The target was a bacterial DUF1931 family protein.

Target sequence: MLMKVAEFERLFRQAAGLDVDKNDLKRVSDFLRNKLYDLLAVAERNAKYNGRDLIFEPDLPIAKGLQETLQEFRRMDTALELKPVLDALAALPPLDLEVAEDVRNLLPELAGALVVAYARVLKELDPALKNPQTEHHERAERVFNLLL

Starting antibody Fv, with heavy (HC) and light (LC) chains each numbered sequentially: VH: DVQLQESGPSLVKPSQTLSLTCSVTGDSTDDDKWSWIRKFPGNRLEYMGFVFKDGDTEYNPSLKSRISITRDTSKNQYYLDLNSVTTEDTATYYCANKNPKYWGQGTLVTVSA VL: DIVLTQSPATLSVTPGNSVSLSCRASQSIYSILHWYQQKSHESPRLLIKYASYLESGIPSRFSGSGSGTDFTLSINSVETEDFGMYFCQQKFNRIYTFGGGTKLEIK

Structure prediction before any mutation:
């Protein structure tokens, strides 16, 4: 998974006041890993367009909303590890290009920001929600697919 | 390894078209970009333009009205056409690929009446 | 267009001493800067990619540093084979540009 169970639980609680079911975490992690991979695939295309063989931070398509969520995650002071993120991404086809160190250092924070954004979408769709069920995750995923 | 070799005239008259050929030999399967670069008297380098593997091109804006870079993939050759040359186009012309990393030996083209 | 300004234009050094060459970009190019060496009657030789990545086969006495707008090529203990021209090049966007060059010569 992108992070430990306890880290998922903390981020859901801090971002949106949600108590996430452990049985749902693999689903959430795999979905958000796919979104992180999609960001990297676009970044690879941007690097190649500019004739580079290494992916740098300006290649990533981080729009204003995700940038603000990234800053919110940083304020939460939750240190995430790089290795779980890399292990999760390794389940997907490798990109042609490697990432530069600035992108490698950003990966844990992007993963954290995606979890925060996901939790906030769940709460926005149902403000009274405390414990997301399958149908809530399905709706959140459909919203994410429209935007990411 | 990839080897590049420029060929073409060493003397061109003003107002004519400078035409050069870059012949590529060796293993180029990793290459996705072929470039033309020139070095003026006084050691100034100018990136003239390039063509990608997919045929997409990019030209230096200072040359865009005069330059054409084309390819013949069956011959593994890349071409530079520079129209309406003046004495200020006198330079050593290089073809190159990758970063660039592999460069041809360069060919001096003099533009003179 | 991104302008690269190299300084000094000429640098005289006694073999065995160390030198630093400067390249300044007109806007941030992050770390997306390459360094080339060109000796008389030779084609340019790529030394360093992306500010600090030493190319295979380049002696370890060469190193690069910097990000944003200010970049440095360092040569520790200059050897006689190191004399020649040095150019920086940016690849931040497709309109690649070169610096004006620094000539490294024997003192």
């Amino acid at each position: 998974m992108l992070m430990k169970v306890a880290e998922f639980e903390r981020l859901f609680r801090q971002a949106a006041g949600l108590d996430v079911d452990k049985n749902d975490l693999k689903r959430v992690s795999d979905f958000l890993r796919n979104k992180l991979y999609d960001l990297l695939a676009v970044a690879e295309r941007n690097a190649k367009y500019n004739g580079r063989d290494l992916i740098f931070e300006p290649d990533l398509p981080i729009a204003k909303g995700l940038q603000e969520t990234l800053q919110e995650f940083r304020r939460m002071d939750t240190a995430l590890e790089l290795k779980p993120v890399l292990d999760a991404l390794a389940a997907l086809p490798p990109l042609d290009l490697e990432v530069a160190e600035d992108v490698r250092n950003l990966l844990p924070e992007l993963a954290g920001a995606l979890v925060v954004a996901y939790a906030r979408v769940l709460k926005e769709l149902d403000p009274a929600l405390k414990n997301p069920q399958t149908e809530h995750h399905e709706r959140a995923e459909r919203v994410f697919n429209l935007l990411l | 390894d990839v080897q590049l070799q420029e060929s073409g005239p060493s003397l061109v008259k003003p107002s004519q078209t400078l035409s050069l050929t870059c012949s590529v030999t060796g293993d180029s399967t990793d290459d996705d970009k072929w470039s033309w670069i020139r070095k003026f008297p006084g050691n100034r380098l100018e990136y003239m333009g390039f063509v990608f593997k997919d045929g997409d091109t990019e030209y230096n804006p200072s040359l865009k009205s005069r330059i054409s870079i084309t390819r013949d993939t069956s011959k593994n050759q890349y071409y530079l056409d520079l129209n309406s040359v003046t004495t200020e186009d006198t330079a050593t012309y290089y073809c190159a690929n990758k970063n660039p990393k592999y460069w041809g030996q360069g060919t001096l083209v003099t533009v003179s009446a | 267009d991104i302008v690269l300004t190299q300084s000094p234009a000429t640098l005289s050094v006694t073999p065995g001493n160390s030198v630093s060459l400067s390249c300044r970009a007109s806007q941030s190019i992050y770390s997306i800067l390459h360094w080339y060496q060109q000796k008389s009657h030779e084609s340019p030789r790529l030394l360093i990619k992306y500010a600090s990545y030493l190319e295979s086969g380049i002696p370890s006495r060469f190193s690069g540093s910097g990000s944003g707008t200010d970049f440095t090529l360092s040569i520790n203990s200059v050897e006689t084979e190191d004399f020649g021209m040095y150019f920086c090049q940016q690849k931040f966007n497709r309109i690649y540009t070169f610096g004006g060059g620094t000539k490294l010569e024997i003192k």

All structures and binding changes described here came from a predictive model, and none was measured in the lab.

## Trial 1

The change was LC p.Arg94Val in CDR-L3, where arginine lay against target Tyr49 and hydrogen-bonded to its backbone. Computed binding stayed about level, and the starting design remained the reference.

Valine lost that bond but touched target Tyr49 and Asn50, keeping a main-chain bond to the latter. HC Glu58 gained a hydrogen bond to target Tyr49, which may have compensated.

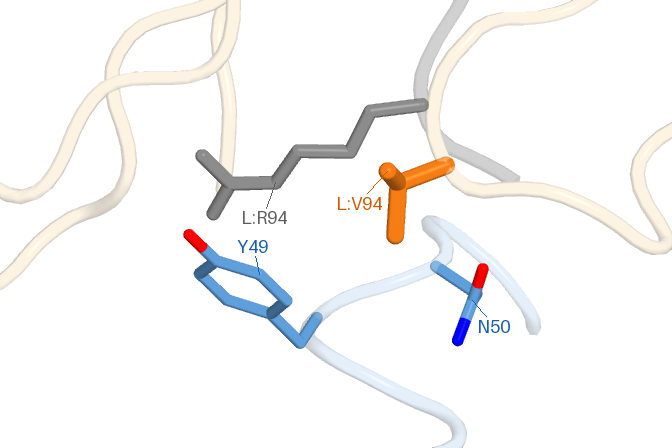
LC p.Arg94Val beside target Tyr49 and Asn50, with the old side chain gray, the new one orange and target residues blue. Throughout, dashed lines are the polar contacts of just the one model drawn; a bond that most other predictions lack is treated as absent in the text.

## Trial 2

HC p.Phe52His replaced a CDR-H2 ring that rested on target Gly51. The model rated this variant less likely to bind, so it was dropped.

Histidine made no lasting contact. Glycine leaves its backbone exposed, and the larger, less polar phenyl ring probably covered it better.

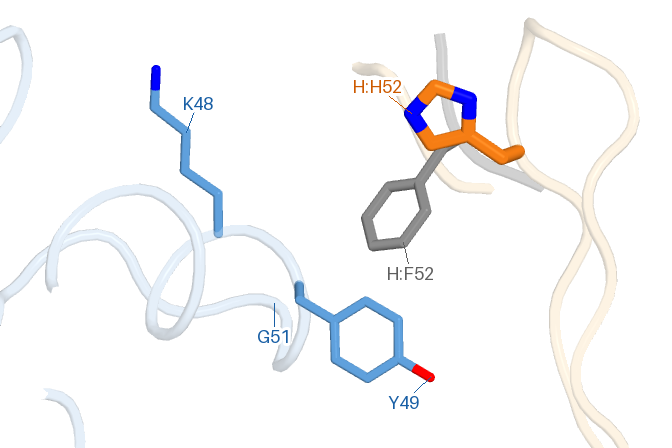
HC p.Phe52His with target Lys48, Tyr49 and Gly51.

## Trial 3

HC p.Lys98His was paired with LC p.Phe92Leu. The CDR-H3 lysine had no consistent target contact, while the CDR-L3 phenylalanine touched target Pro58 and bonded through its backbone to Arg52. Computed binding went up, and the pair entered the reference.

Leucine kept both interactions, and histidine remained out of contact. The contacts did not explain the gain, and neither change could be credited alone.

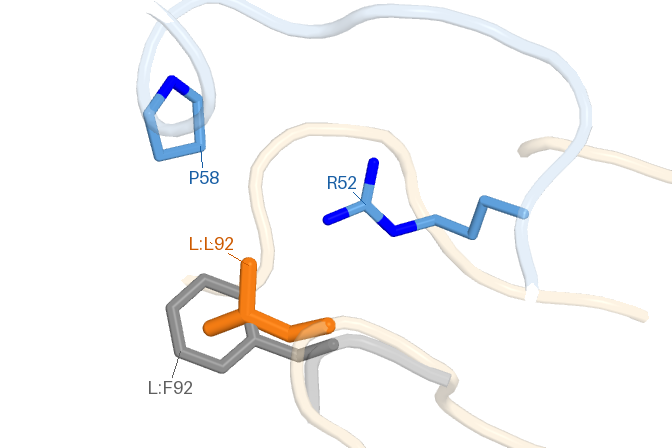
LC p.Phe92Leu with target Arg52 and Pro58.

## Trial 4

This trial combined LC p.Lys49Arg and LC p.Leu92Val. The framework lysine formed a salt bridge with target Asp53, and the leucine contacted target Arg52 and Pro58. The variant was expected to be a weaker binder and was set aside.

Arginine preserved the salt bridge. Valine kept the main-chain bond to target Arg52 but no longer reached Pro58. Its shorter side chain was a possible cause, though the changes were not separated.

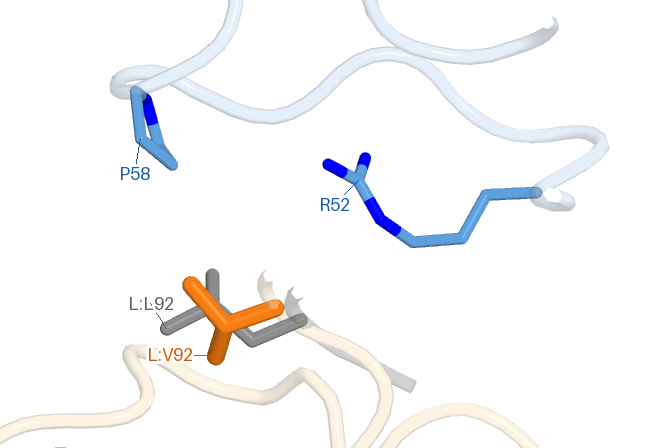
LC p.Leu92Val with target Arg52 and Pro58.

## Trial 5

HC p.Lys33Ser shortened a CDR-H1 residue that only grazed target Gly51. By the model, binding was about as likely as before, and the reference kept lysine.

Serine sat clear of the target, while HC His98 came against target Gly51. The lysine apparently contributed little at this stage.

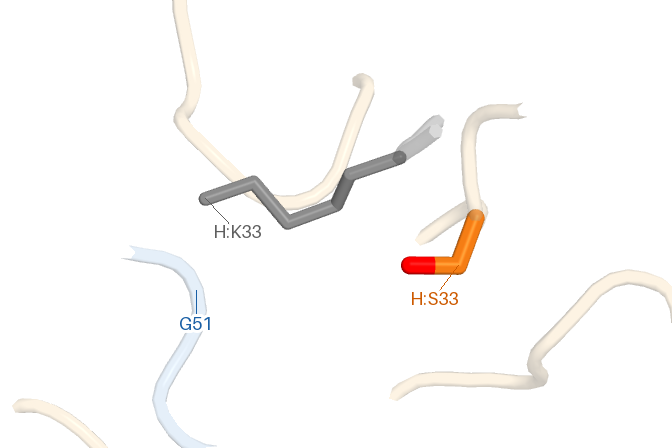
HC p.Lys33Ser with target Gly51.

## Trial 6

LC p.Tyr30Trp in CDR-L1 came with LC p.Tyr53Arg in CDR-L2. The tyrosines lay against target Pro58 and Leu54, respectively. The model predicted a stronger binder, and both changes were carried forward.

Each new residue kept its predecessor's partner, and LC Ser31 gained contact with target Phe56. Tryptophan offers proline a broad face, and arginine's hydrocarbon stem can lie along leucine. Either could have helped.

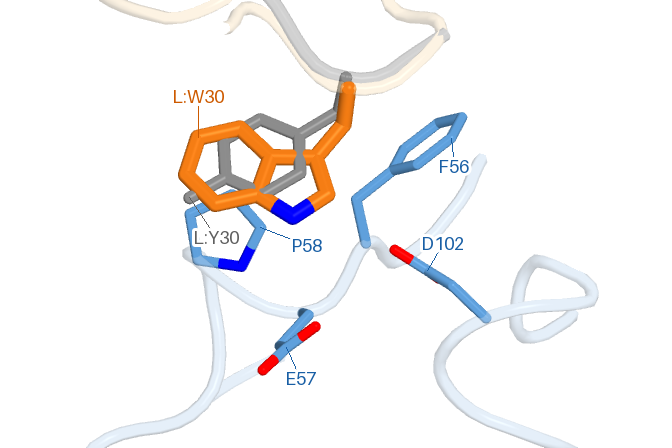
LC p.Tyr30Trp with target Phe56, Glu57, Pro58 and Asp102.

## Trial 7

LC p.Arg94Thr replaced an arginine that now hydrogen-bonded to both the side chain and backbone of target Tyr49. Computed binding went down, leaving the reference unchanged.

Threonine touched target Tyr49 and Asn50 and kept the main-chain bond to Asn50. It lost the bonds to Tyr49, whose backbone HC Lys33 engaged instead. Those losses may have mattered, although the similarly shaped valine had been tolerated in the starting design.

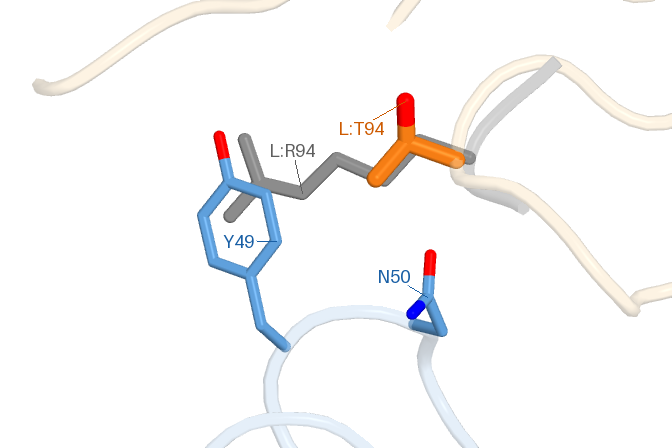
LC p.Arg94Thr with target Tyr49 and Asn50.

## Trial 8

In CDR-L3, LC p.Lys91Met replaced a lysine that hydrogen-bonded to the backbone of target Gly51 and, through its own backbone, to Arg52. This design was more likely to bind, by the model, and became the reference.

Methionine kept the main-chain bond and also nestled against target Arg52. HC Lys33 took over the bond to target Gly51, and HC Phe52 settled against that glycine, while LC Arg94 lost its bond to the target Tyr49 side chain. A neutral, flexible residue probably suited the positively charged Arg52 better than another positive charge did.

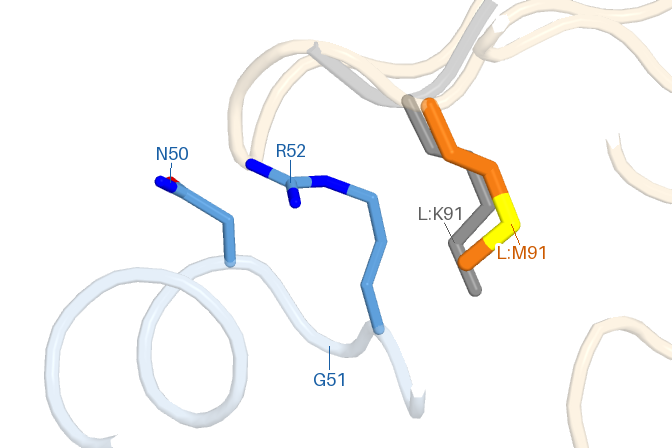
LC p.Lys91Met with target Asn50, Gly51 and Arg52.

## Trial 9

LC p.Arg94Ala trimmed the side chain that covered target Tyr49 and bonded to its backbone. The result was expected to bind more weakly and was not kept.

Alanine retained only the main-chain bond to target Asn50. HC Lys33 and HC Phe52 also lost target Gly51. New contacts, from HC Glu58 to target Tyr49 and from LC Met91 to target Gly51, apparently did not make up the difference.

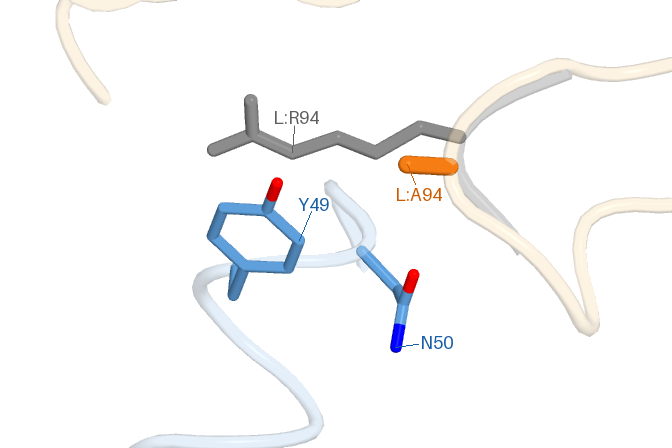
LC p.Arg94Ala with target Tyr49 and Asn50.

## Trial 10

LC p.Leu92Arg and LC p.Arg94Lys were made together. The leucine by now contacted only target Arg52, through its backbone, while the arginine engaged target Tyr49 and Asn50. Computed binding fell sharply, and both were discarded.

LC Arg92 lost the main-chain bond and merely skimmed the target. LC Lys94 bonded to the side chain of target Tyr49 instead of its backbone. HC contacts with target Gly51 disappeared, as did that of LC Ser31 with target Phe56. Added positive charge near target Arg52 may have unsettled the loop, but neither change was isolated.

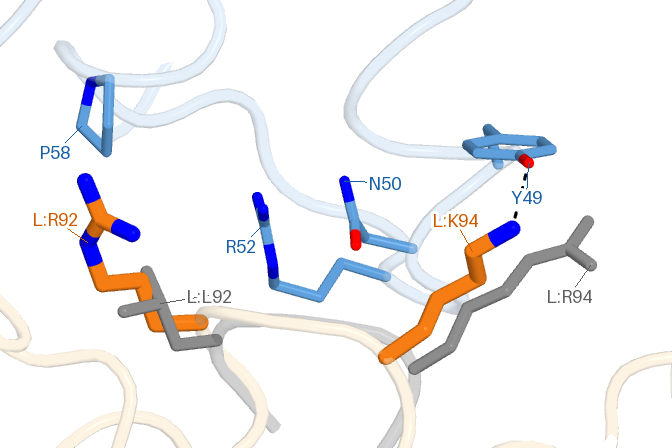
LC p.Arg94Lys and LC p.Leu92Arg with target Tyr49, Asn50, Arg52 and Pro58.

## Trial 11

LC p.Arg94Ser put a small polar residue where arginine reached the ring and backbone of target Tyr49. The model judged binding less likely, so arginine stayed.

Serine touched target Tyr49 and kept the main-chain bond to Asn50, but lost the bond to the Tyr49 backbone. HC Lys33 and HC Phe52 shifted from target Gly51 to Tyr49. As with alanine, a small residue seemed to disturb the neighboring HC contacts.

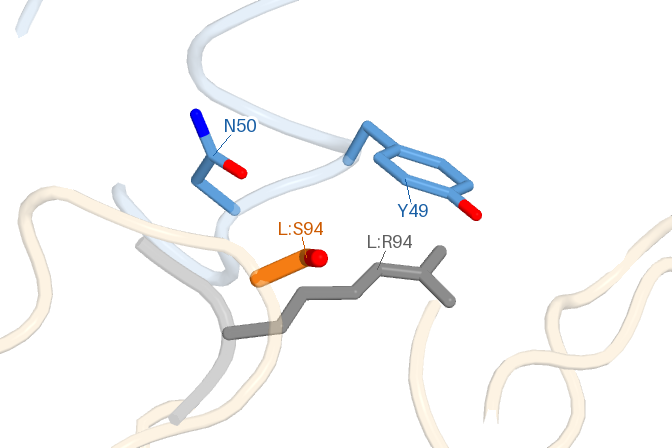
LC p.Arg94Ser with target Tyr49 and Asn50.

## Trial 12

LC p.Ser31Asn was combined with LC p.Asn93Tyr. The serine touched target Phe56, and the asparagine lightly brushed target Asn50. A much weaker binder was predicted, and the reference stood.

LC Asn31 still met target Phe56, while LC Tyr93 only grazed target Asn50 and Pro58. HC Lys33 lost its bond to target Gly51. These modest shifts did not explain so large a drop.

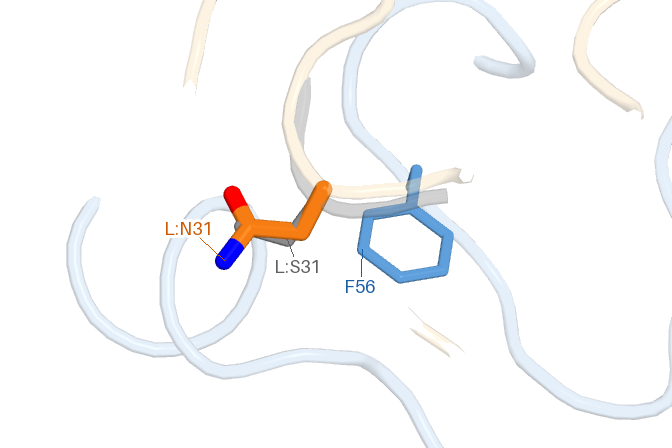
LC p.Ser31Asn with target Phe56.

## Trial 13

The changes were LC p.Ile32Glu and LC p.Arg53Met. The CDR-L1 isoleucine sat against target Arg52 and Phe56, and the arginine against target Leu54. Computed binding went down steeply, and neither was retained.

Both kept their partners, and glutamate even formed a salt bridge with target Arg52, though LC Ser31 lost target Phe56. Placing a carboxylate against that aromatic ring may have cost more than the bridge returned. Losing LC Arg53 could also have contributed.

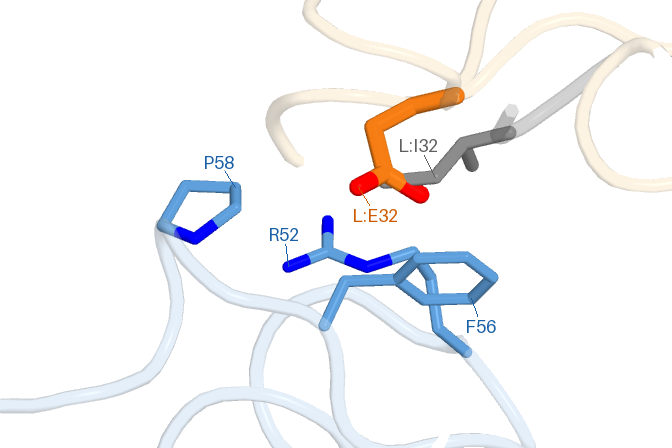
LC p.Ile32Glu with target Arg52, Phe56 and Pro58.

## Trial 14

LC p.Trp30Tyr restored the original residue where tryptophan rested on target Pro58. Computed binding hardly moved, and the reference kept tryptophan.

Tyrosine covered the proline too, although LC Arg94 lost its main-chain bond to target Asn50. Either ring seemed adequate. This pointed toward LC p.Tyr53Arg as the source of the trial 6 gain, with the caveat that LC Met91 had arrived since.

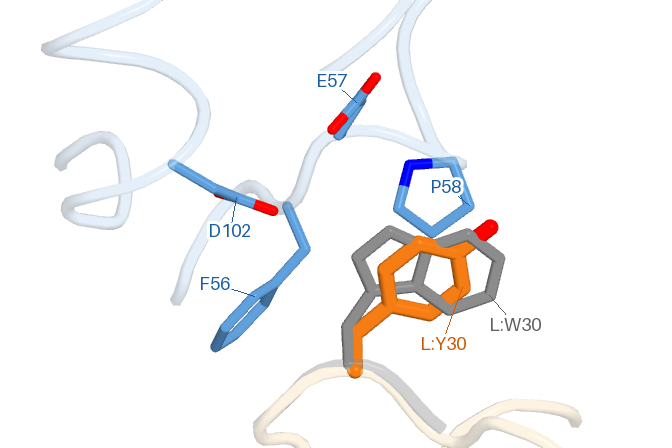
LC p.Trp30Tyr with target Phe56, Glu57, Pro58 and Asp102.

## Trial 15

LC p.Ser31Lys accompanied LC p.Tyr96His. The serine touched target Phe56, and the CDR-L3 tyrosine hydrogen-bonded to the backbone of target Asn50. By the model, the variant was less likely to bind, and it was not adopted.

Histidine preserved the hydrogen bond, but lysine made only glancing contact with target Phe56. A long, charged residue may have fitted poorly there, though the histidine could not be excluded as the cause.

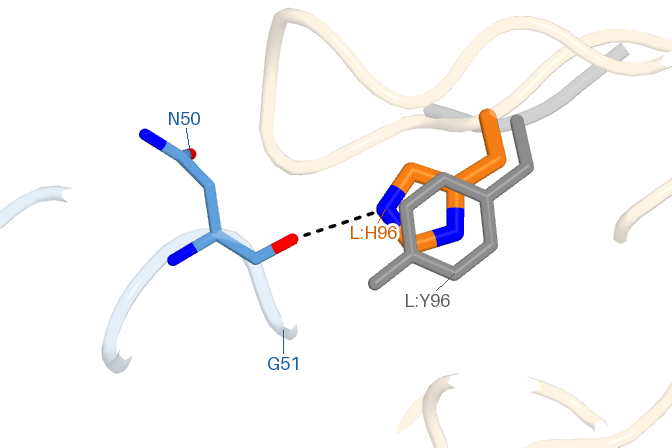
LC p.Tyr96His with target Asn50 and Gly51.

## Final design and target preferences

The best design came from trial 8 and carried HC p.Lys98His with LC p.Tyr30Trp, p.Tyr53Arg, p.Lys91Met and p.Phe92Leu. It was expected to be a far stronger binder than the start, and its interface was predicted with confidence.

Final sequence: VH: DVQLQESGPSLVKPSQTLSLTCSVTGDSTDDDKWSWIRKFPGNRLEYMGFVFKDGDTEYNPSLKSRISITRDTSKNQYYLDLNSVTTEDTATYYCANHNPKYWGQGTLVTVSA VL: DIVLTQSPATLSVTPGNSVSLSCRASQSIWSILHWYQQKSHESPRLLIKYASRLESGIPSRFSGSGSGTDFTLSINSVETEDFGMYFCQQMLNRIYTFGGGTKLEIK

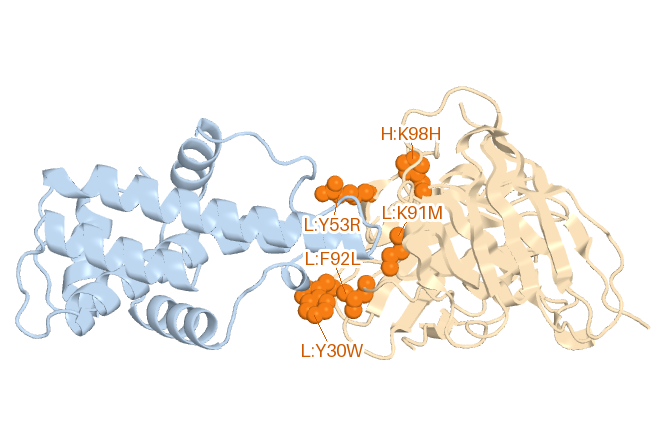
The final complex, with the target pale blue, the binder pale orange and side chains that differ from the start as orange spheres.

The predictions favored a mainly LC interface along target Tyr49 to Pro58, covering a loop and its flanking helical residues. LC Tyr50, never varied, sat at the center, contacting target Arg52, Leu54 and Phe56 and hydrogen-bonding to Asp53. That aspartate also paired with the positive charge of LC Lys49.

Around target Arg52 and Phe56, the favored designs had uncharged side chains: methionine at LC 91, leucine at LC 92, isoleucine at LC 32 and a small serine at LC 31. Target Pro58 accepted either tryptophan or tyrosine at LC 30, and arginine at LC 53 appeared to suit target Leu54. The exposed backbone from target Tyr49 to Gly51 took hydrogen bonds from LC Arg94, LC Tyr96 and HC Lys33, with HC Phe52 covering the glycine.

The predictions argued against histidine at HC 52 and against alanine, serine or threonine at LC 94. Less certainly, since these came only in paired changes, they disfavored charged residues at LC 31, 32 and 92, even when a new salt bridge formed.